# Fitting a nanobody to a Bacillales histidine phosphatase family protein

A tryptophan on the target sits among side chains from the nanobody's CDR1, CDR3 and framework. It belongs to a histidine phosphatase family protein from Bacillales, and the trials below compare nanobody variants at the site around it. All structures and outcomes come from a model that predicts and scores the interface, with nothing measured at the bench.

Target sequence: MTTIAFIRHGETDWNIERRAQGCMDIPLNEQGIKQARALAERLRAEKWDAIYASPLSRAFKTAEAIQELTGLDIVPDDRLREISFGETEGTTEAERIERWGEDWIQLELGRETNELADIRWQEVLREIVQNHENQKVLIVTHGALLVRIYKSLLQDKTDKWYGLNNTSLSIFKLQDQNWSCELFNCQKHLEEANTI

Starting nanobody: QLQLVETGGGLVKPGGSLRLSCVVSGFKNSLYYMAWVRQAPGKELEWVSSINGKKGSKYYEDSVKGRFTISTDNAKNTLYLQMSSLKPEDTAVYYCARVDEITYHIAYWGQGTQVTVSS

Predicted starting complex, target first:
């Protein structure tokens, strides 16, 4: 049985501004650093075997807070990067409407397809599971990619929206080729500090 | 220009009902994925319900399923949450929100409306 704890990176200024980040390397803000520290304090109470992280600084810095308290090395992997948002990176939805009109979503603006994103996260997750039998692994990555992962692991083919919070913790267990969810989108380490 | 204005909150006894309204301006709610979220004091933000404006698909958090109903009136560009069989644990500030179609995060939310369920 392998346990995977998925983590969305801490807050950035672009999260506050509601700007699409994608592949752009936007750093944690002060609140994001505090969130990562609170998460690390929560996680140090349990034994973990490995940390994998997106190399983008907001995710990698969130993982570093965990490394400082657990001593685990971080394995960066490009396949854990956020979905590319193409030409919409750096924009708010209001700016996209102003620039391209209300029907902007129908335009080809270079967003990475769900199919391509699914290929890369499935490859890295398969490798992680193969390398960590009966272990507990932390994966620090990004909101849009996590939505793809969660829909697959939960076998959710609907259009249900999953609103994931910064430093949210979700715990899945793989046993006999079946995934089960034990914790979803939890921010308990941030009580009184939670933000939208 | 873009605004979401929630109304309809208030004080209600356990077992009671309220209907929340969210008047939308600056965009057509029928083109977007919309949600109700809530936050009790000292607690994390909790997703309550959502509706795909284009498809009409509706989803509910388990603790409210069967008690709450999300709906829209596209002619009035308004989103509703009909709440019934209210419990003290439903006490929170309720926010109407629009989902960002690229990032799947909340793109906009209103100022919120307080719902208090108390004897």
């Amino acid at each position: 049985m392998t346990t995977i704890a998925f983590i969305r990176h801490g807050e950035t200024d672009w999260n506050i501004e509601r700007r699409a980040q994608g592949c752009m390397d936007i750093p944690l803000n002060e609140q994001g650093i505090k969130q990562a520290r609170a998460l690390a304090e929560r996680l140090r109470a349990e034994k973990w075997d490995a940390i994998y992280a997106s190399p983008l600084s907001r995710a990698f810095k969130t993982a570093e807070a965990i490394q400082e308290l657990t001593g685990l090395d971080i394995v960066p992997d490009d396949r854990l990067r956020e979905i590319s948002f193409g030409e919409t990176e750096g924009t708010t939805e209001a700016e996209r409407i102003e620039r391209w009109g209300e029907d902007w979503i129908q335009l080809e603006l270079g967003r990475e397809t769900n199919e391509l994103a699914d290929i890369r996260w499935q490859e890295v997750l398969r490798e992680i599971v193969q390398n960590h039998e009966n272990q507990k692994v932390l994966i620090v990555t990004h909101g849009a990619l996590l939505v793809r992962i969660y829909k697959s692991l939960l076998q959710d083919k609907t259009d249900k929206w999953y609103g994931l919070n910064n430093t949210s913790l979700s715990i899945f267990k793989l046993q006999d080729q079946n995934w089960s969810c034990e914790l979803f989108n939890c921010q308990k380490h941030l009580e009184e500090a939670n933000t939208i | 220009q873009l605004q979401l204005v929630e109304t309809g909150g208030g004080l209600v006894k356990p077992g009671g009902s309220l209907r929340l309204s969210c008047v939308v301006s600056g965009f057509k709610n029928s083109l977007y994925y919309m949600a109700w979220v809530r936050q009790a004091p000292g607690k994390e933000l909790e997703w309550v319900s959502s509706i795909n404006g284009k498809k009409g698909s509706k989803y509910y958090e388990d603790s409210v399923k069967g008690r709450f109903t999300i709906s829209t009136d596209n002619a009035k560009n308004t989103l509703y949450l009909q709440m019934s069989s209210l419990k003290p644990e439903d006490t929170a500030v309720y926010y109407c929100a629009r989902v960002d179609e690229i990032t799947y995060h909340i793109a906009y939310w209103g100022q919120g409306t307080q719902v208090t369920v108390s004897s």

Numbering runs sequentially along each chain, not by an antibody scheme, which makes that tryptophan W161. Each trial is made on, and compared with, the parent: the best design so far.

## Trial 1: I102->L

Q: What does the replacement I102->L do in CDR3?

A: It is superior by the score and becomes the parent. Isoleucine lies against target F85, T88, R96 and W104, with a backbone hydrogen bond to R111. Leucine keeps only F85, R96 and W104, and binder Y108 loses its hydrogen bond to the backbone of target A94. These losses do not explain the improvement.

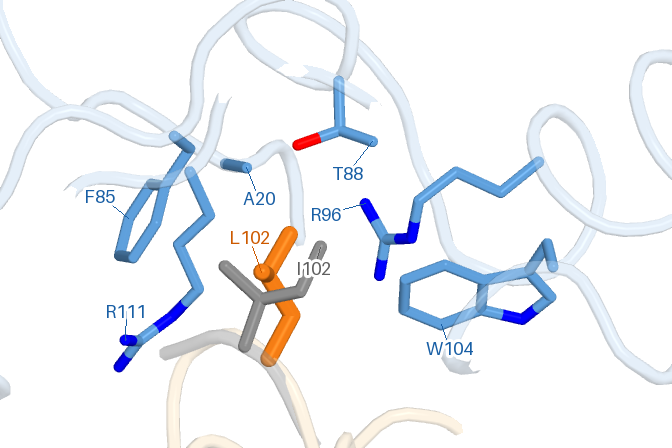
I102->L, with the old side chain gray, the new one orange, and target A20, F85, T88, R96, W104 and R111 blue. Each close-up shows one of several predicted models, with close polar atoms joined by dashes; the discussion ignores those that don't recur across predictions.

## Trial 2: Y33->F and Y59->W

Q: How do Y33->F in CDR1 and Y59->W in CDR2 fare together?

A: The pair is far inferior by the score, so the parent stays. Lacking a hydroxyl, F33 loses the hydrogen bonds to the backbone of target D159 and W161 and touches only D159. Binder Y59 spans target T158, D159 and K160 and hydrogen-bonds to D159, whereas W59 meets only K160. A new salt bridge from binder K55 to D159 does not compensate, and this trial cannot divide the blame.

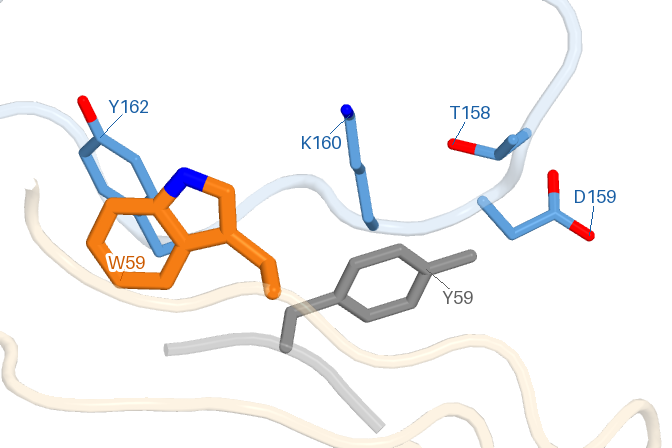
Y59->W beside target T158, D159, K160 and Y162.

## Trial 3: L102->P

Q: What follows from L102->P in CDR3?

A: Proline is inferior by the score, and leucine stays. The ring touches target W104 and I105 and makes a backbone hydrogen bond to R111, but leaves F85 and R96. Backbone bonding to target R18 also shifts from binder A107 to I106. Proline's short reach and rigid backbone may both disturb the loop's fit.

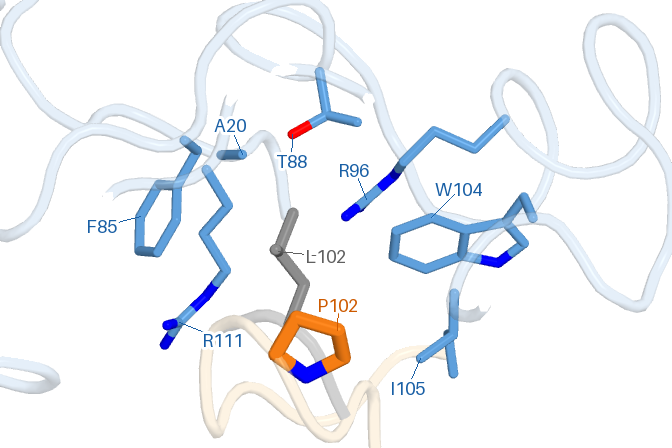
L102->P among target F85, R96, W104, I105 and R111.

## Trial 4: Y59->M

Q: How does Y59->M in CDR2 compare with the parent?

A: By the score it is far inferior, and it is dropped. Methionine still reaches target T158 and K160 but loses both packing and hydrogen bonding with D159. A flexible chain probably covers this target loop less well than tyrosine's flat ring.

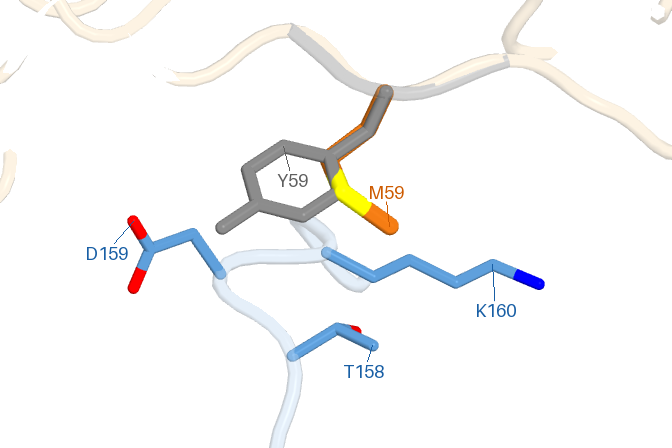
Y59->M near target T158, D159 and K160, with the old binder overlaid on the new pose.

## Trial 5: D100->Y

Q: What happens with D100->Y in CDR3?

A: This replacement is far inferior by the score and is not kept. Aspartate forms a salt bridge with target R96, despite the like charge of target E93 nearby. Tyrosine trades that bridge for contact with target W104 and I105, while binder L102 comes away from F85 and R96. The charge pair may help seat this stretch of CDR3.

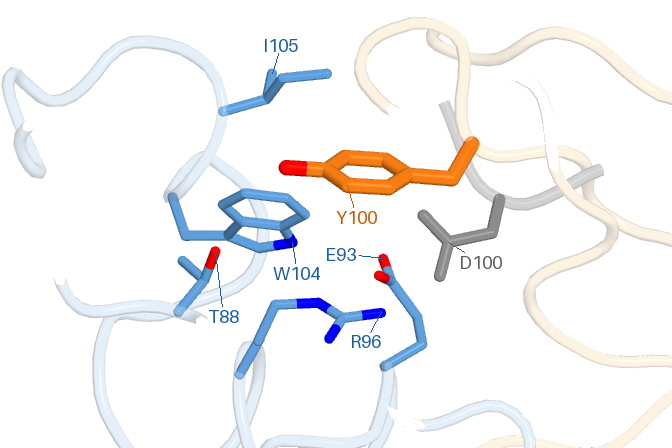
D100->Y with target T88, E93, R96, W104 and I105.

## Trial 6: Y59->F

Q: Where does Y59->F leave the design?

A: It is about level by the score, and the parent keeps tyrosine. Phenylalanine gives up the hydrogen bond to target D159 yet still rests on T158, D159 and K160. Set beside the methionine result, this suggests that the ring matters more than its hydroxyl.

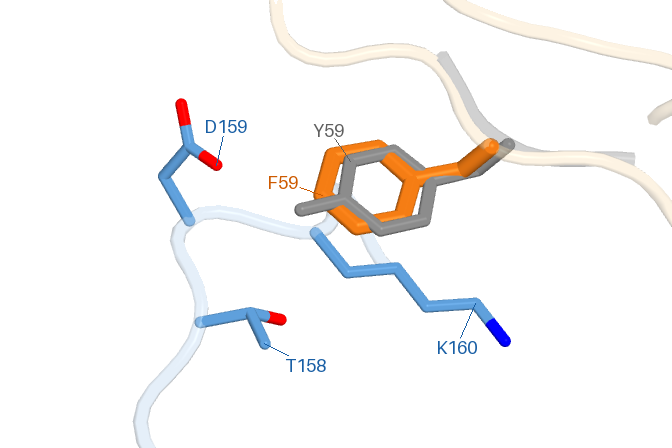
Y59->F alongside target T158, D159 and K160.

## Trial 7: D100->R

Q: What is the effect of reversing a CDR3 charge with D100->R?

A: The variant is far inferior by the score, so aspartate remains. The model cannot place it reliably, leaving no new contacts to interpret. Like tyrosine, arginine cannot supply the salt bridge to target R96, and it may also repel that residue.

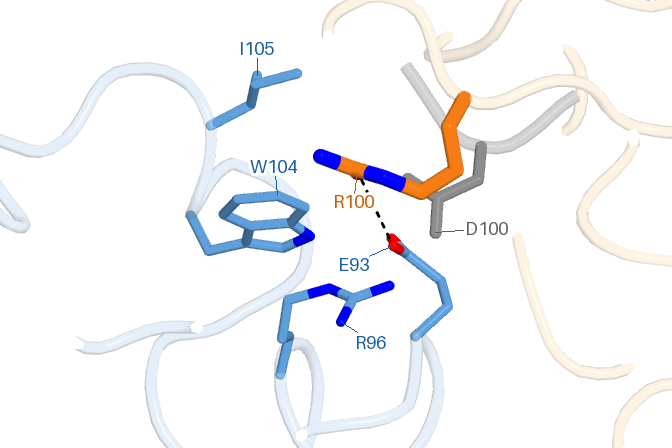
D100->R with target E93, R96, W104 and I105.

## Trial 8: T103->D

Q: How does the design respond to T103->D in CDR3?

A: The score is essentially unchanged, and threonine stays. In the parent, threonine touches target A20, while aspartate touches F85 instead. One small contact appears to stand in for another, with no salt bridge for the added charge.

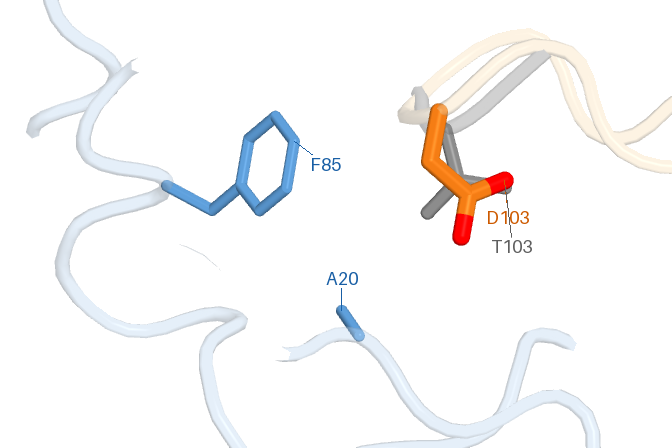
T103->D near target A20 and F85.

## Trial 9: Y59->W

Q: What does Y59->W do on its own?

A: It proves inferior by the score and is set aside. The larger ring leaves target T158, D159 and K160 for W161. Binder Y33 loses its hydrogen bond to the W161 backbone, and binder W47 loses contact with K160, so the bulk seems to unsettle its neighbours. The steeper fall in trial 2 suggests that Y33->F adds a cost there.

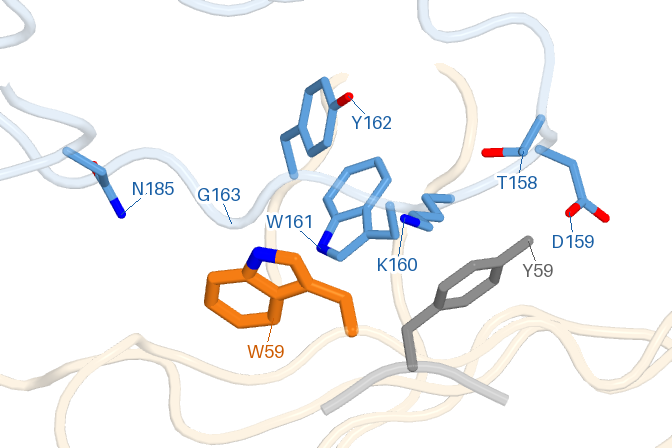
Y59->W with target T158, D159, K160, W161 and Y162.

## Trial 10: Y59->D

Q: What comes of Y59->D at the same CDR2 position?

A: Aspartate is far inferior by the score, and tyrosine is retained. Of the position's contacts, only target K160 survives. The short acid cannot cover the loop as tyrosine does, and its charge may be unwelcome near target D159.

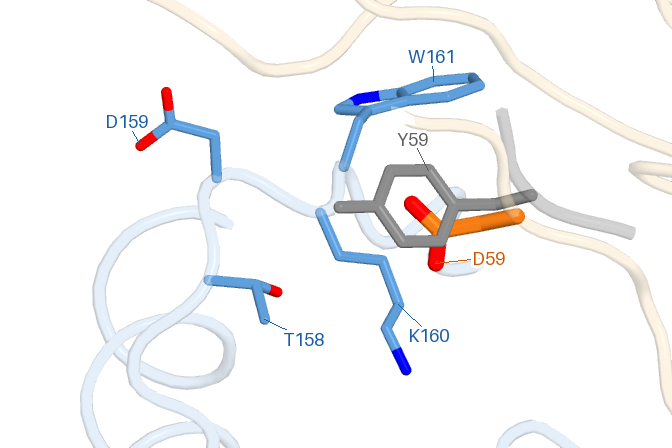
Y59->D beside target T158, D159, K160 and W161.

## Trial 11: S57->H and V99->I

Q: What happens when S57->H in CDR2 accompanies V99->I in CDR3?

A: Together they are superior by the score, and both enter the parent. Histidine preserves serine's hydrogen bond to target D159 and adds packing against it. Isoleucine, like valine, lies against target W161, which binder V37 now reaches too. Snugger packing at either spot could be responsible, and this trial does not separate them.

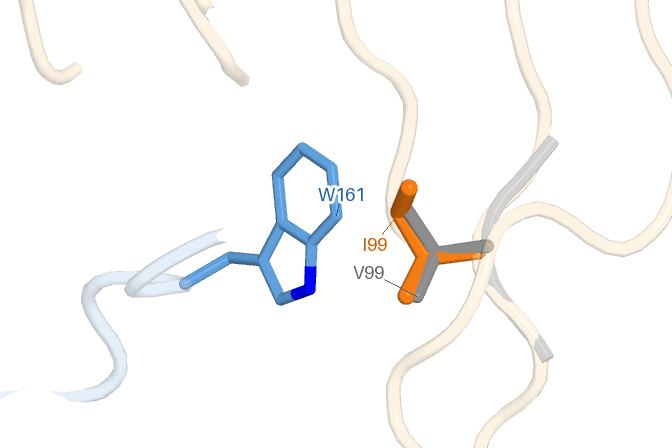
V99->I next to target W161.

## Trial 12: H105->D

Q: How does H105->D in CDR3 fare?

A: The score rates it superior, so it is carried forward. Histidine leans on target R8 and hydrogen-bonds to it, whereas aspartate forms a salt bridge. A full negative charge plausibly suits the arginine better than a mostly neutral ring does. Binder K43 also gains contact with target E191.

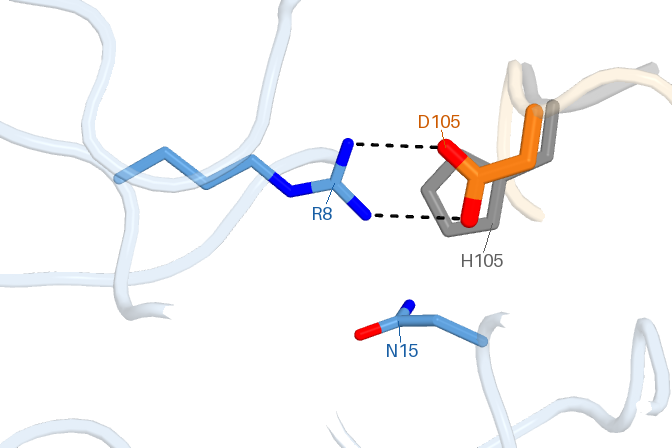
H105->D with target R8 and N15.

## Trial 13: A35->V

Q: What does A35->V do in CDR1?

A: The two designs are roughly tied by the score, and alanine stays. Both side chains touch target W161. There seems to be room for valine's extra methyl groups, but they find no new partner.

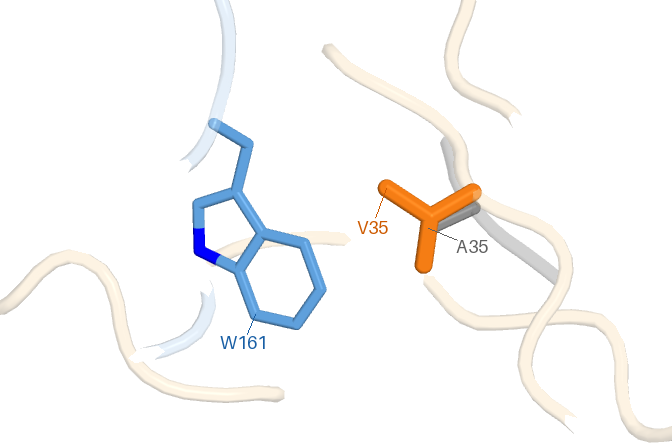
A35->V beside target W161.

## Trial 14: I106->W

Q: What is the result of I106->W in CDR3?

A: It is far inferior by the score, leaving the parent as it is. Either residue contacts target W161, but with tryptophan, binder A35 and V37 lose their hold on it. New contacts from binder Y104 to W161 and binder N52 to target D159 do not make up the difference. The bulky ring probably crowds the pocket that receives W161.

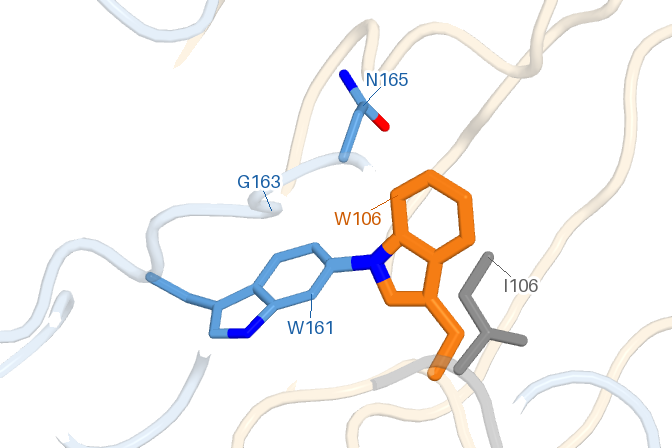
I106->W with target W161, G163 and N165.

## Trial 15: I99->V

Q: What happens when I99->V restores the starting CDR3 residue?

A: The result is comparable by the score, and the parent keeps isoleucine. Both residues sit against target W161, so the extra carbon seems to matter little. This points to S57->H as the likelier source of the gain in trial 11, although the parent now also carries D105.

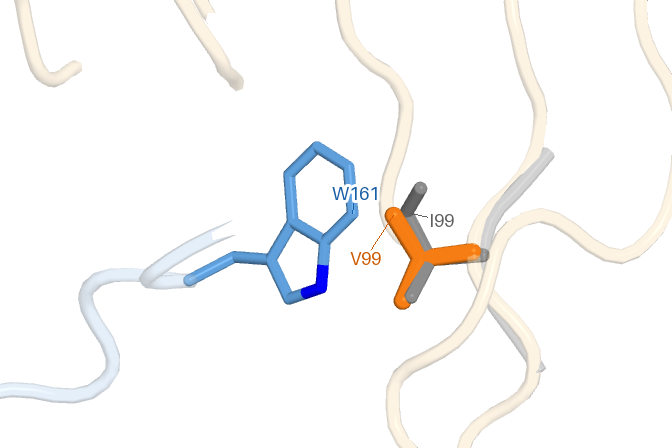
I99->V against target W161.

## The resulting design

The best design is the one from trial 12, carrying S57->H, V99->I, I102->L and H105->D. It is far superior to the start by the score, and its interface is predicted with confidence.

Final sequence: QLQLVETGGGLVKPGGSLRLSCVVSGFKNSLYYMAWVRQAPGKELEWVSSINGKKGHKYYEDSVKGRFTISTDNAKNTLYLQMSSLKPEDTAVYYCARIDELTYDIAYWGQGTQVTVSS

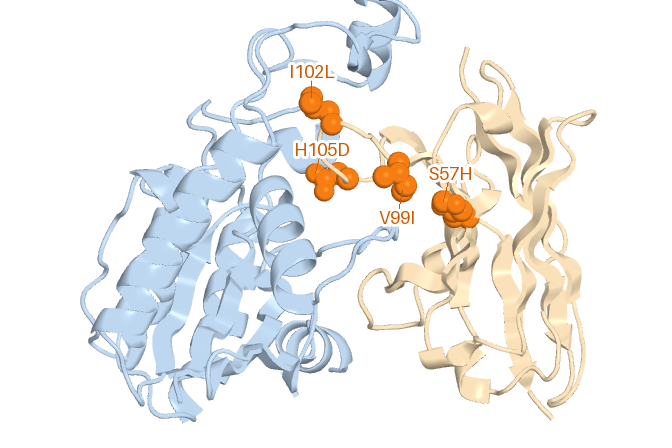
The whole final complex, with the target pale blue, the binder pale orange and the side chains that differ from the start as orange spheres.

## What this target wants from a binder

The predictions favor a hydrophobic pocket around target W161, lined by binder Y33, A35, V37, W47, I99 and I106. Alanine or valine serves at 35, and valine or isoleucine at 99, while 106 does much better with isoleucine than with tryptophan.

Along the target loop from T158 to K160, they favor tyrosine or phenylalanine at binder position 59. Histidine at 57 and the backbone-bonding hydroxyl of Y33 probably help, though neither is tested alone.

In CDR3, they favor aspartates at 100 and 105, facing target R96 and R8 respectively, and leucine at 102 against target F85, R96 and W104. Binder position 103 accepts threonine or aspartate.

For predicted binding, the choices to avoid are methionine, aspartate or tryptophan at 59, tyrosine or arginine at 100, proline at 102 and tryptophan at 106.